The target is a bacterial BrnT family toxin: MHLEYDPAKRAANLRKHGIDLEDARPVLFDPCAVVRENQDAEREQRFIAVGLDALGRVLTVIYTYRPPDVIRLISARPATSSEKQAYEA

The starting design is an antibody Fv, numbered sequentially along each chain: VH: EVQLVQSGAEVKKPGSSVKVSCKASGGSLFLYYVSWVRQAPGQGLEWMGGIIQALDTTNYAQKFQGRVTITADESTSTAYMELSSLRSEDTAVYYCARQPLNMPDNEVSWGQGTLVTVSS VL: NFMLTQPHSVSESPGKTVTISCTRSSGSKRKLLAYWYQQRPGSAPTTVIYRNTERPSGVPDRFSGSIDSSSNSASLTISGLKTEDEADYYCQSYNRSTGSDVFGGGTKLTVL

Predicted starting complex, target first:
Amino acid sequence: MHLEYDPAKRAANLRKHGIDLEDARPVLFDPCAVVRENQDAEREQRFIAVGLDALGRVLTVIYTYRPPDVIRLISARPATSSEKQAYEA
Amino acid sequence: EVQLVQSGAEVKKPGSSVKVSCKASGGSLFLYYVSWVRQAPGQGLEWMGGIIQALDTTNYAQKFQGRVTITADESTSTAYMELSSLRSEDTAVYYCARQPLNMPDNEVSWGQGTLVTVSS
Amino acid sequence: NFMLTQPHSVSESPGKTVTISCTRSSGSKRKLLAYWYQQRPGSAPTTVIYRNTERPSGVPDRFSGSIDSSSNSASLTISGLKTEDEADYYCQSYNRSTGSDVFGGGTKLTVL
Repeated sequence: MHLEYDPAKRAANLRKHGIDLEDARPVLFDPCAVVRENQDAEREQRFIAVGLDALGRVLTVIYTYRPPDVIRLISARPATSSEKQAYEA
Repeated sequence: EVQLVQSGAEVKKPGSSVKVSCKASGGSLFLYYVSWVRQAPGQGLEWMGGIIQALDTTNYAQKFQGRVTITADESTSTAYMELSSLRSEDTAVYYCARQPLNMPDNEVSWGQGTLVTVSS
Repeated sequence: NFMLTQPHSVSESPGKTVTISCTRSSGSKRKLLAYWYQQRPGSAPTTVIYRNTERPSGVPDRFSGSIDSSSNSASLTISGLKTEDEADYYCQSYNRSTGSDVFGGGTKLTVL
């Protein structure tokens, strides 16, 4: 019953994108988030959410859901201009 | 399918408090937004507050700030709403709702409602 | 801080189509996100539309939702009206700046 991430991916995400996965968690609970299923995932179902974090940043977050109560964050980055406009439009 | 089962009706005196429970069966509340909404007789739906237990985040409507406390217990899959300093205008049916937000299962569930009557 | 305005009542005949509007008061440029709830007398609300256009399982496809950014509004459309559709309908959205839910005042649908 957890909201999880791989510590190595957390560190890599911070280096690559300047975003701590711990701080990306609020995006998953943004009721206004734009969410789609990632069709490129091989065997694991992945989702992409564009939404707001606690600091007011619009982020793009990739995650998996393992019912009934596990979400694993894969990556998070600042939203692109087009993603941000779609979220804010 | 998740069912939200609320505690039974209550009759309260002005100045007292009430604590309403909302238990999820067939699912979890931890990763969901749980809101509390009330409806006075003949009136519309009025949001009181909500909780996201996974973020340890609770928000309250300004009207109820200071009188309402919303909590949740992960181990029992139960959310609670406590309203203090009750007045006659607090007489209403109180609902909990579980919103899937960004969860793939998409099921939006409402509890059956709890009538709270405040009378002298 | 915004309000959601719905007509107080609407009526239409069985078999016809009705549209219930939900208009946001603020001039915000942010995307309007609307949920629609049906409440029959004496019953708890049930969700008929979530996230503007989506139907929960079990909700007939004659229920549909839409948004119109130019008028800052959402709409619930019910086609092929049945007498069982007679109920109160509420729209609801989120105020992202305050973390609040906002409910419309409700619309009584009468099927005559």

All structures and effects on binding described here are computed predictions, not measurements.

The first variant is H:Ile52Tyr (H: and L: mark the binder's heavy and light chains, and residues without a prefix are the target's). The isoleucine sits in CDR-H2, against the target's Phe29. For this variant, binding to the target is predicted to deteriorate, so the starting design remains the baseline. The tyrosine still meets Phe29, and hydrogen bonds appear elsewhere to His2 and the Val27 backbone, while H:Tyr32 loses its bond to Tyr65. The bulkier ring may shift the fit, but the contacts give no clear cause.

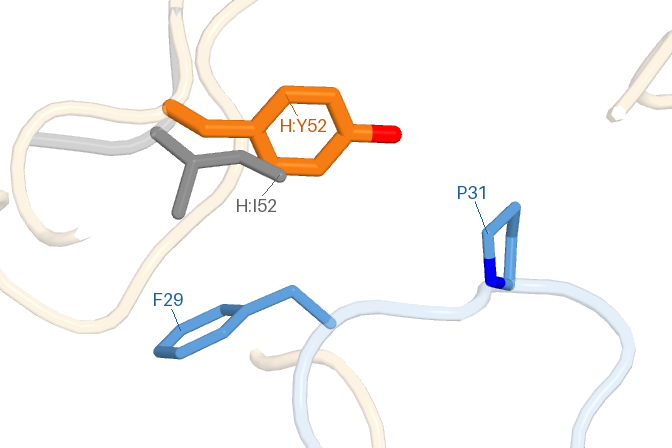
H:Ile52Tyr beside Phe29 and Pro31, with the old side chain in gray, the new one in orange and target residues in blue. Dashes in these pictures mark polar contacts in a single prediction; a bond that most other predictions lack is treated as absent in the text.

In CDR-L3, L:Arg96Tyr replaces an arginine that rests on Cys32 and Tyr87. Binding-wise, this variant is predicted to be improved, and it becomes the baseline. The tyrosine lies against Asp30, Pro31 and Leu52, the framework residue H:Glu74 gains a hydrogen bond to His2, and CDR-H3 rearranges its contacts. In this setting the ring may suit the nonpolar proline and leucine, though the distant shifts could matter too.

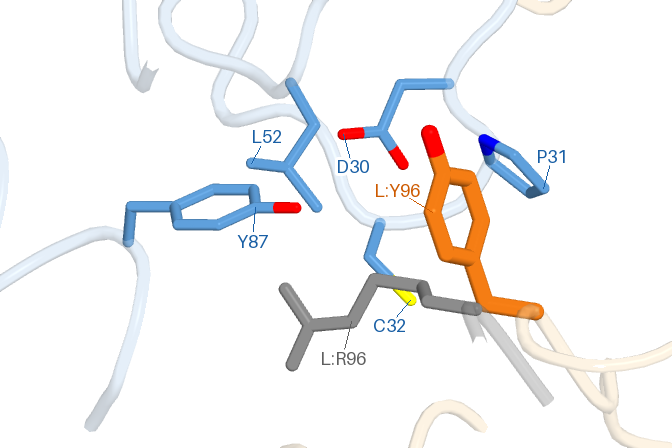
L:Arg96Tyr with the target's Asp30, Pro31, Cys32, Leu52 and Tyr87.

The next variant pairs L:Arg30Gly with L:Tyr96Ser. The CDR-L1 arginine forms a salt bridge with Asp30 and both touches and hydrogen-bonds to Tyr87, while the tyrosine covers Asp30, Pro31 and Leu52. The binder with both edits is a far weaker predicted hit than the baseline, and neither is kept. The glycine only grazes Glu88, and the serine offers just a hydrogen bond to Asp30. Removing two large side chains probably uncovers too much surface, but the blame cannot be divided between them.

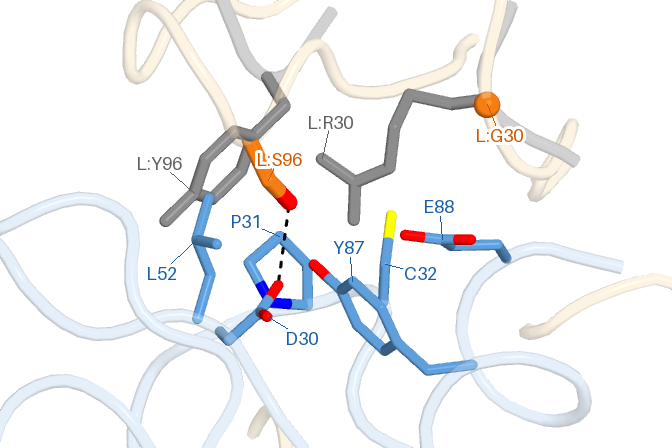
L:Arg30Gly and L:Tyr96Ser near the target's Asp30, Pro31, Leu52, Tyr87 and Glu88.

H:Asn102Gly edits CDR-H3, where the asparagine nestles among Leu28, Tyr63 and Ile71 and its backbone hydrogen-bonds to Tyr63. The expected effect is that binding gets much weaker, so the asparagine stays. The prediction finds no reliable placement for this binder, leaving no new contacts to read. Glycine presumably empties the pocket and makes the loop more flexible.

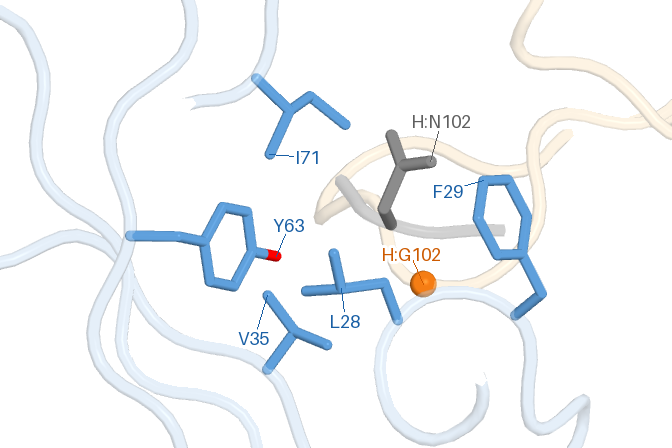
H:Asn102Gly among the target's Leu28, Phe29, Val35, Tyr63 and Ile71.

H:Asn102Phe changes the same asparagine between Leu28, Tyr63 and Ile71. This variant is predicted to bind more tightly than the baseline and takes its place. The phenylalanine keeps those neighbors and the backbone bond to Tyr63, reaches Tyr65, and adds a backbone-to-backbone hydrogen bond with Leu28. An aromatic ring seems to fill this pocket of tyrosines and aliphatic side chains while seating the loop's backbone well.

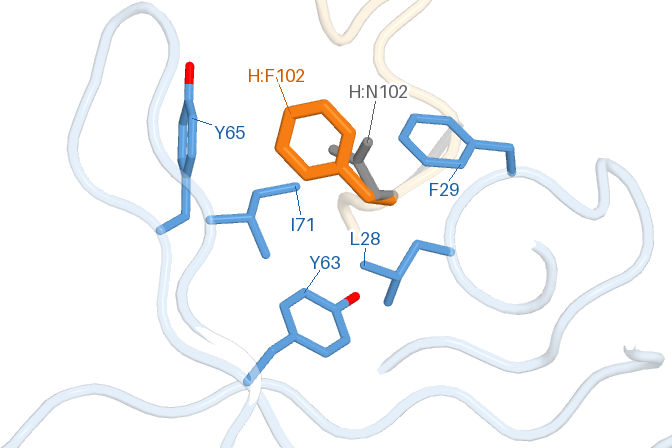
H:Asn102Phe with the target's Leu28, Phe29, Tyr63, Tyr65 and Ile71.

In CDR-L1, L:Lys29Asn replaces a lysine that only brushes Glu88. Predicted binding to the target persists essentially unchanged, and the baseline keeps its lysine. The asparagine makes no lasting contact, which suggests that this position is too peripheral for its charge to matter much.

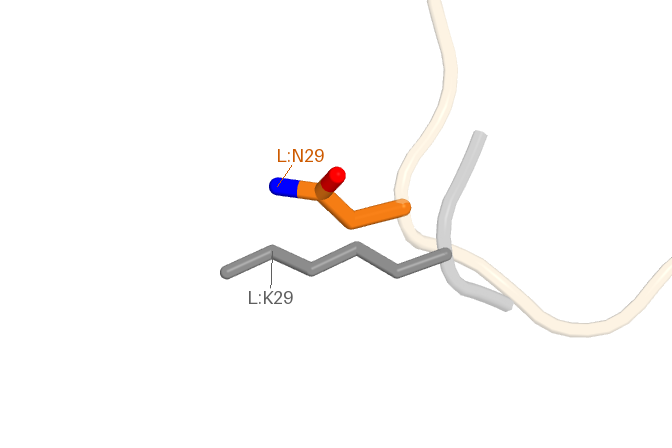
L:Lys29Asn, with no target residue near enough to be drawn.

H:Met103Thr alters a CDR-H3 methionine that lies against Phe47 and Tyr65. In terms of predicted binding, the variant is impaired, and it is set aside. The threonine just skims Val35, although the H:Ala54 backbone picks up a hydrogen bond to Arg25. A short, branched side chain probably cannot reach the aromatic rings that the long, flexible methionine covers.

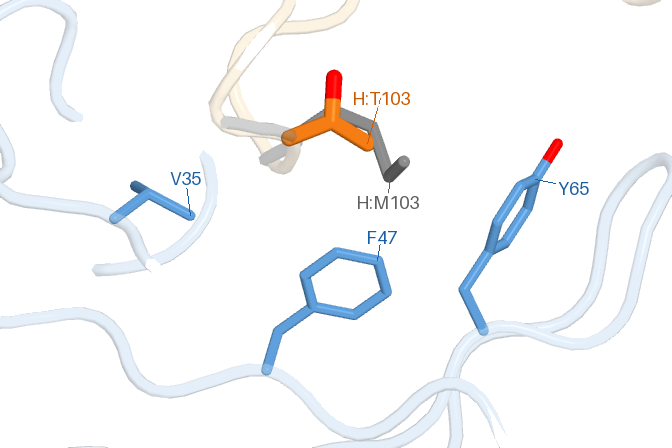
H:Met103Thr near the target's Val35, Phe47 and Tyr65.

Another variant combines H:Met103Thr with L:Lys31Arg, changing both the methionine on Phe47 and Tyr65 and a CDR-L1 lysine on Ala89. This binder is modelled as a weaker hit than the baseline, so the pair is dropped. The arginine retains Ala89 and hydrogen-bonds to the backbones of Cys32 and Tyr87, but the threonine makes only glancing contact with Val35 and Tyr65. Since the threonine edit is unfavorable alone, it probably accounts for the loss here.

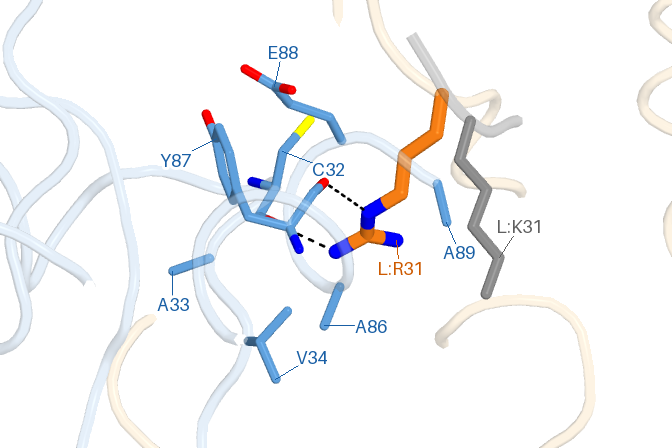
L:Lys31Arg beside the target's Cys32, Ala33, Tyr87 and Ala89.

Next, L:Lys31Arg comes with L:Tyr96Arg, which restores the original CDR-L3 residue. In the current baseline, the lysine touches Ala89 and the tyrosine rests on Leu52. The predicted effect of the pair is that binding gets stronger, and both edits enter the baseline. L:Arg31 stays on Ala89, while L:Arg96 lies along Asp30, Cys32 and Leu52 and forms a salt bridge with Asp30. L:Arg51 also gains contact with Val35. The charge pairing is a plausible contributor, but neither edit is isolated here, and tyrosine's earlier advantage at L:96 suggests that the preference depends on the surrounding residues.

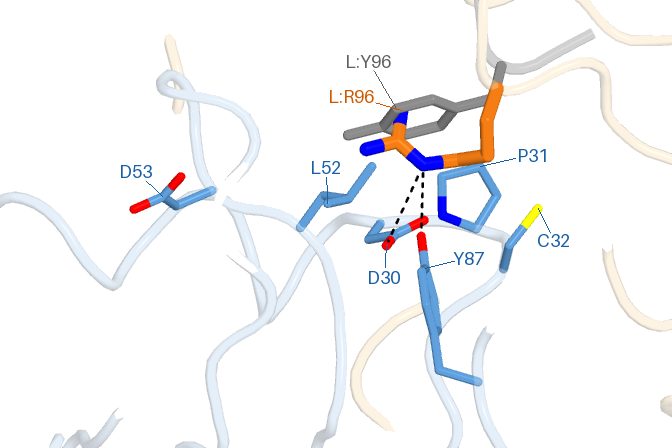
L:Tyr96Arg with the target's Asp30, Pro31, Cys32, Leu52 and Tyr87.

In CDR-H1, H:Leu31Met replaces a leucine tucked among Leu3, Asp69, Val70 and Ile71. For this variant, binding is expected to deteriorate, and the leucine is retained. The methionine loses Val70 but keeps the rest, and H:Ser28 gains a hydrogen bond to Asp69. Both side chains are hydrophobic, so leucine's branched shape may simply fit this hollow better.

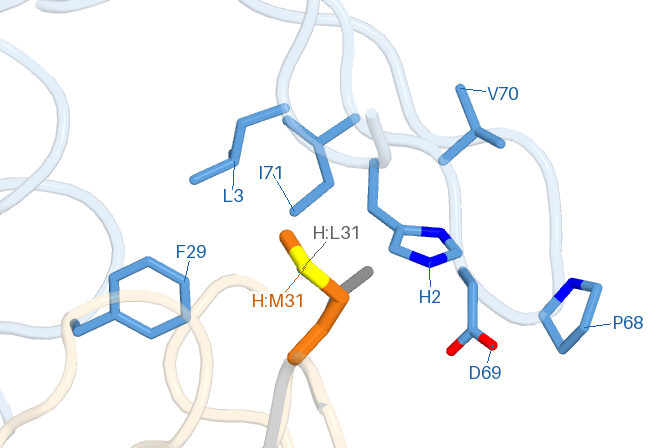
H:Leu31Met among the target's Leu3, Asp69, Val70 and Ile71.

L:Arg30Asp reverses the charge of a CDR-L1 residue that now leans only on Tyr87. Binding-wise, the variant is expected to be unchanged, and the baseline stands. The aspartate has no stable target contact and L:Arg96 loses its packing against Asp30, while L:Arg31 gains a hydrogen bond to the Tyr87 backbone. These changes may offset each other, and L:Arg30 appears dispensable in this background.

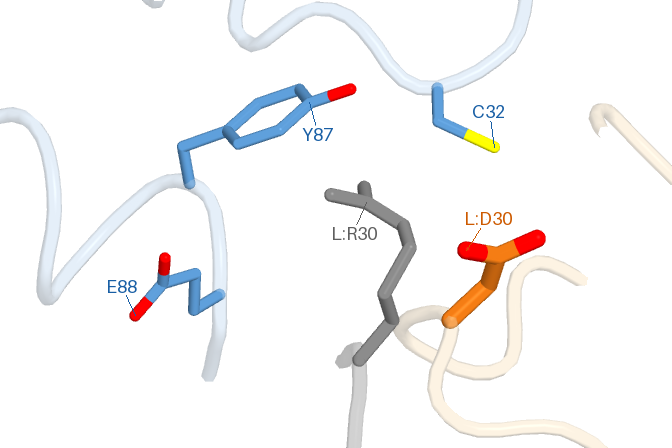
L:Arg30Asp near the target's Cys32, Tyr87 and Glu88.

H:Leu55Ile moves the branch point of a CDR-H2 side chain that covers Arg25, Pro26 and Phe29. The resulting binder is predicted to be a comparable hit to the baseline, which stays as it is. Isoleucine meets the same residues, though L:Arg51 slips off Val35. This patch seems to accept either hydrophobic shape.

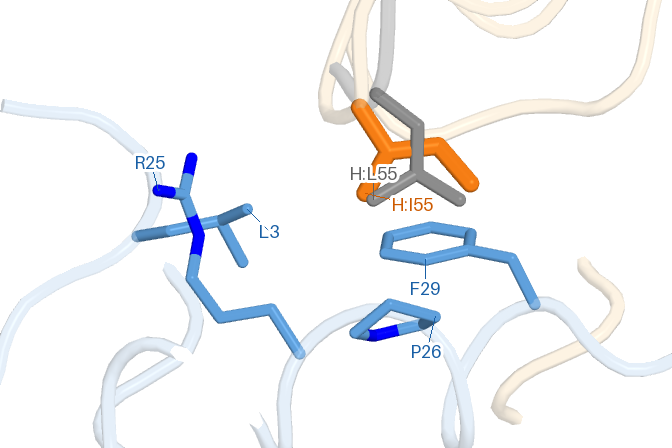
H:Leu55Ile with the target's Leu3, Arg25, Pro26 and Phe29.

H:Phe102Pro and L:Arg30Gly arrive together. The phenylalanine occupies the pocket of Leu28, Tyr63, Tyr65 and Ile71, and the arginine touches Tyr87. Their computed effect is that binding gets far weaker, and neither is carried forward. Proline contacts Leu28 and Phe29 and keeps the backbone bond to Tyr63, but gives up the rest of the pocket and the bond to Leu28. The glycine hardly reaches Glu88, and neighboring CDR-H3 residues lose contacts with Phe47 and Arg36. Proline, lacking both an aromatic ring and a backbone NH, is the likelier cause, although the glycine may contribute.

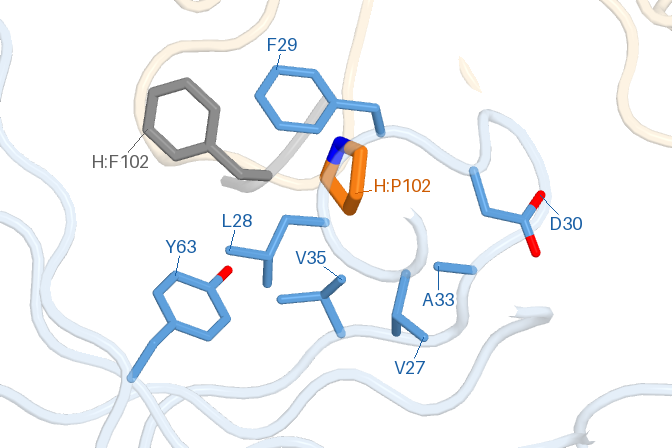
H:Phe102Pro beside the target's Leu28, Phe29, Val35 and Tyr63.

H:Leu31Asp returns to the CDR-H1 leucine among Leu3, Asp69, Val70 and Ile71. This variant is predicted to bind far more loosely than the baseline and is discarded. The aspartate instead touches Met1 and Phe29, hydrogen-bonding to the Met1 backbone. H:Phe30 loses its packing on His2, H:Glu74 its hydrogen bond there, and H:Met103 its contact with Phe47. A carboxylate is probably costly to bury in a mostly nonpolar site, especially next to the like-charged Asp69.

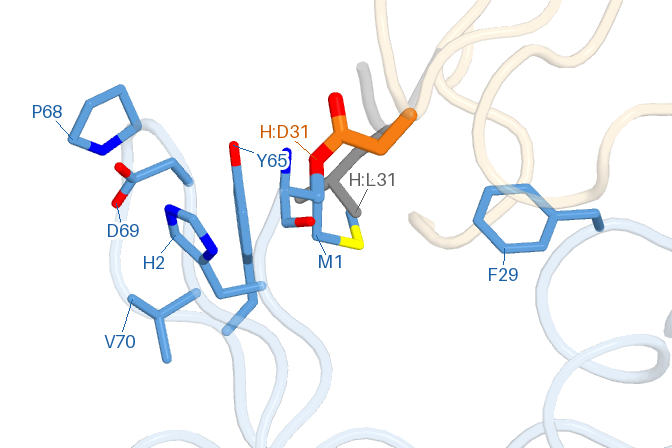
H:Leu31Asp near the target's Met1, His2, Phe29, Asp69 and Val70.

H:Phe102Leu swaps the ring lying against Leu28, Tyr63, Tyr65 and Ile71 for an aliphatic side chain. Modelled binding to the target deteriorates sharply, so phenylalanine stays. No trustworthy arrangement of the complex emerges, and contacts cannot explain the result. Because the polar asparagine supports a bound structure in earlier designs, hydrophobicity alone seems insufficient here. The flat shape shared by an amide and a ring may matter.

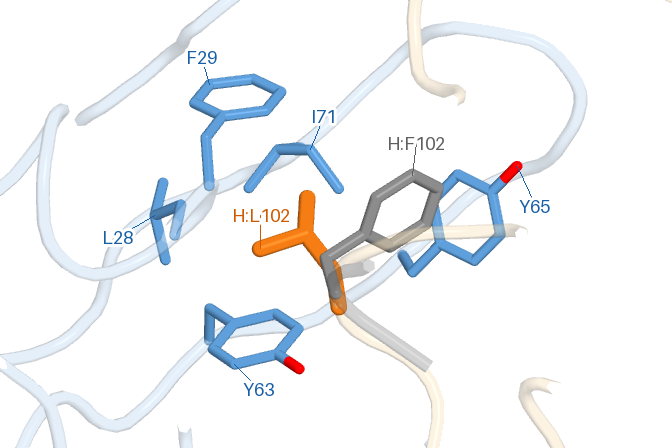
H:Phe102Leu with the target's Leu28, Phe29, Tyr63, Tyr65 and Ile71.

In CDR-L3, L:Tyr94Met replaces a tyrosine that sits on Pro31. Predicted binding is impaired, and the edit is not adopted. Methionine also touches Pro31, so the contacts alone do not show why. Aromatic rings often stack favorably on proline, which a flexible chain may not reproduce.

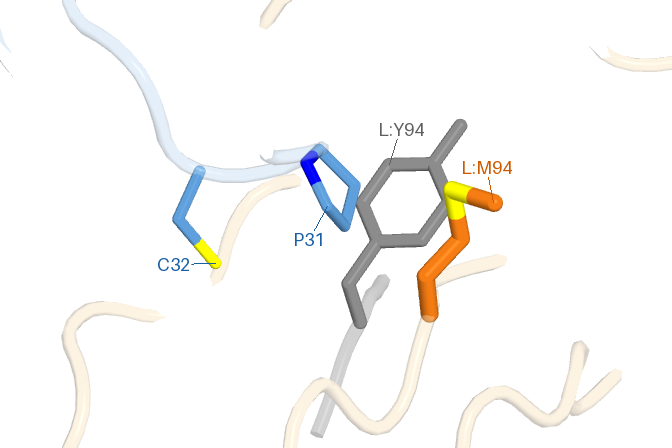
L:Tyr94Met beside the target's Pro31 and Cys32.

H:Phe30Tyr adds a hydroxyl to a CDR-H1 ring that rests against His2. The binder with this edit is a comparable predicted hit, and the baseline keeps phenylalanine. The tyrosine holds the His2 contact, while L:Leu33 picks up Cys32 and L:Arg96 picks up Tyr87. The ring probably does the work, with little added by the hydroxyl.

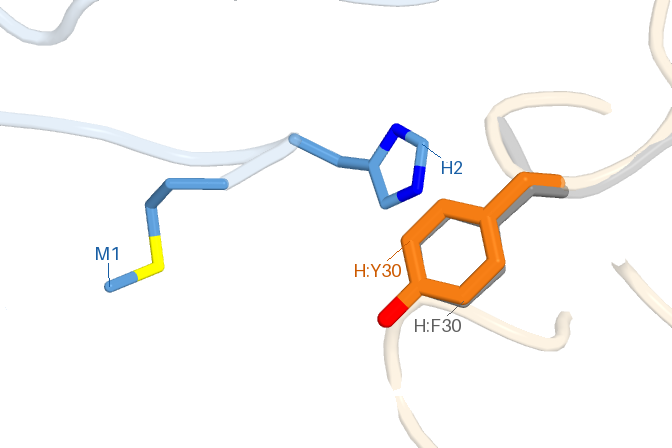
H:Phe30Tyr next to the target's Met1 and His2.

The best design overall is the baseline established by L:Lys31Arg with L:Tyr96Arg. Because L:96 has returned to arginine, it differs from the start only by H:Asn102Phe and L:Lys31Arg. Its interface is modelled with confidence, and it is predicted to bind far better than the starting design.

Its sequence is: VH: EVQLVQSGAEVKKPGSSVKVSCKASGGSLFLYYVSWVRQAPGQGLEWMGGIIQALDTTNYAQKFQGRVTITADESTSTAYMELSSLRSEDTAVYYCARQPLFMPDNEVSWGQGTLVTVSS VL: NFMLTQPHSVSESPGKTVTISCTRSSGSKRRLLAYWYQQRPGSAPTTVIYRNTERPSGVPDRFSGSIDSSSNSASLTISGLKTEDEADYYCQSYNRSTGSDVFGGGTKLTVL

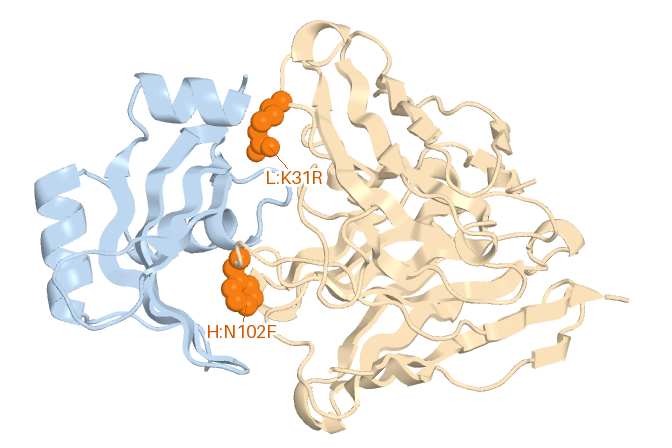
The whole final complex, with the target in pale blue, the binder in pale orange, and the side chains changed by H:Asn102Phe and L:Lys31Arg as orange spheres.

The predictions favor a binder anchored by well-fitted nonpolar side chains on the heavy chain. H:102 does best as phenylalanine, filling the pocket of Leu28, Tyr63, Tyr65 and Ile71 while its backbone hydrogen-bonds to Leu28 and Tyr63. H:31 favors a branched leucine against Leu3, Val70 and Ile71, and H:103 favors methionine's reach toward Phe47 and Tyr65. Around Phe29, aliphatic residues suit the surface: isoleucine at H:52, and leucine or isoleucine at H:55.

On the light chain, the predictions favor an aromatic L:94 on Pro31, and arginines together at L:31 and L:96, the latter pairing with Asp30. L:29, L:30 and H:30 tolerate the single edits tried, without a predicted gain. The edits to avoid most are glycine or leucine at H:102 and aspartate at H:31, along with glycine at L:30 combined with either proline at H:102 or serine at L:96. Methionine at H:31 or L:94, threonine at H:103 and tyrosine at H:52 carry smaller but clear predicted costs.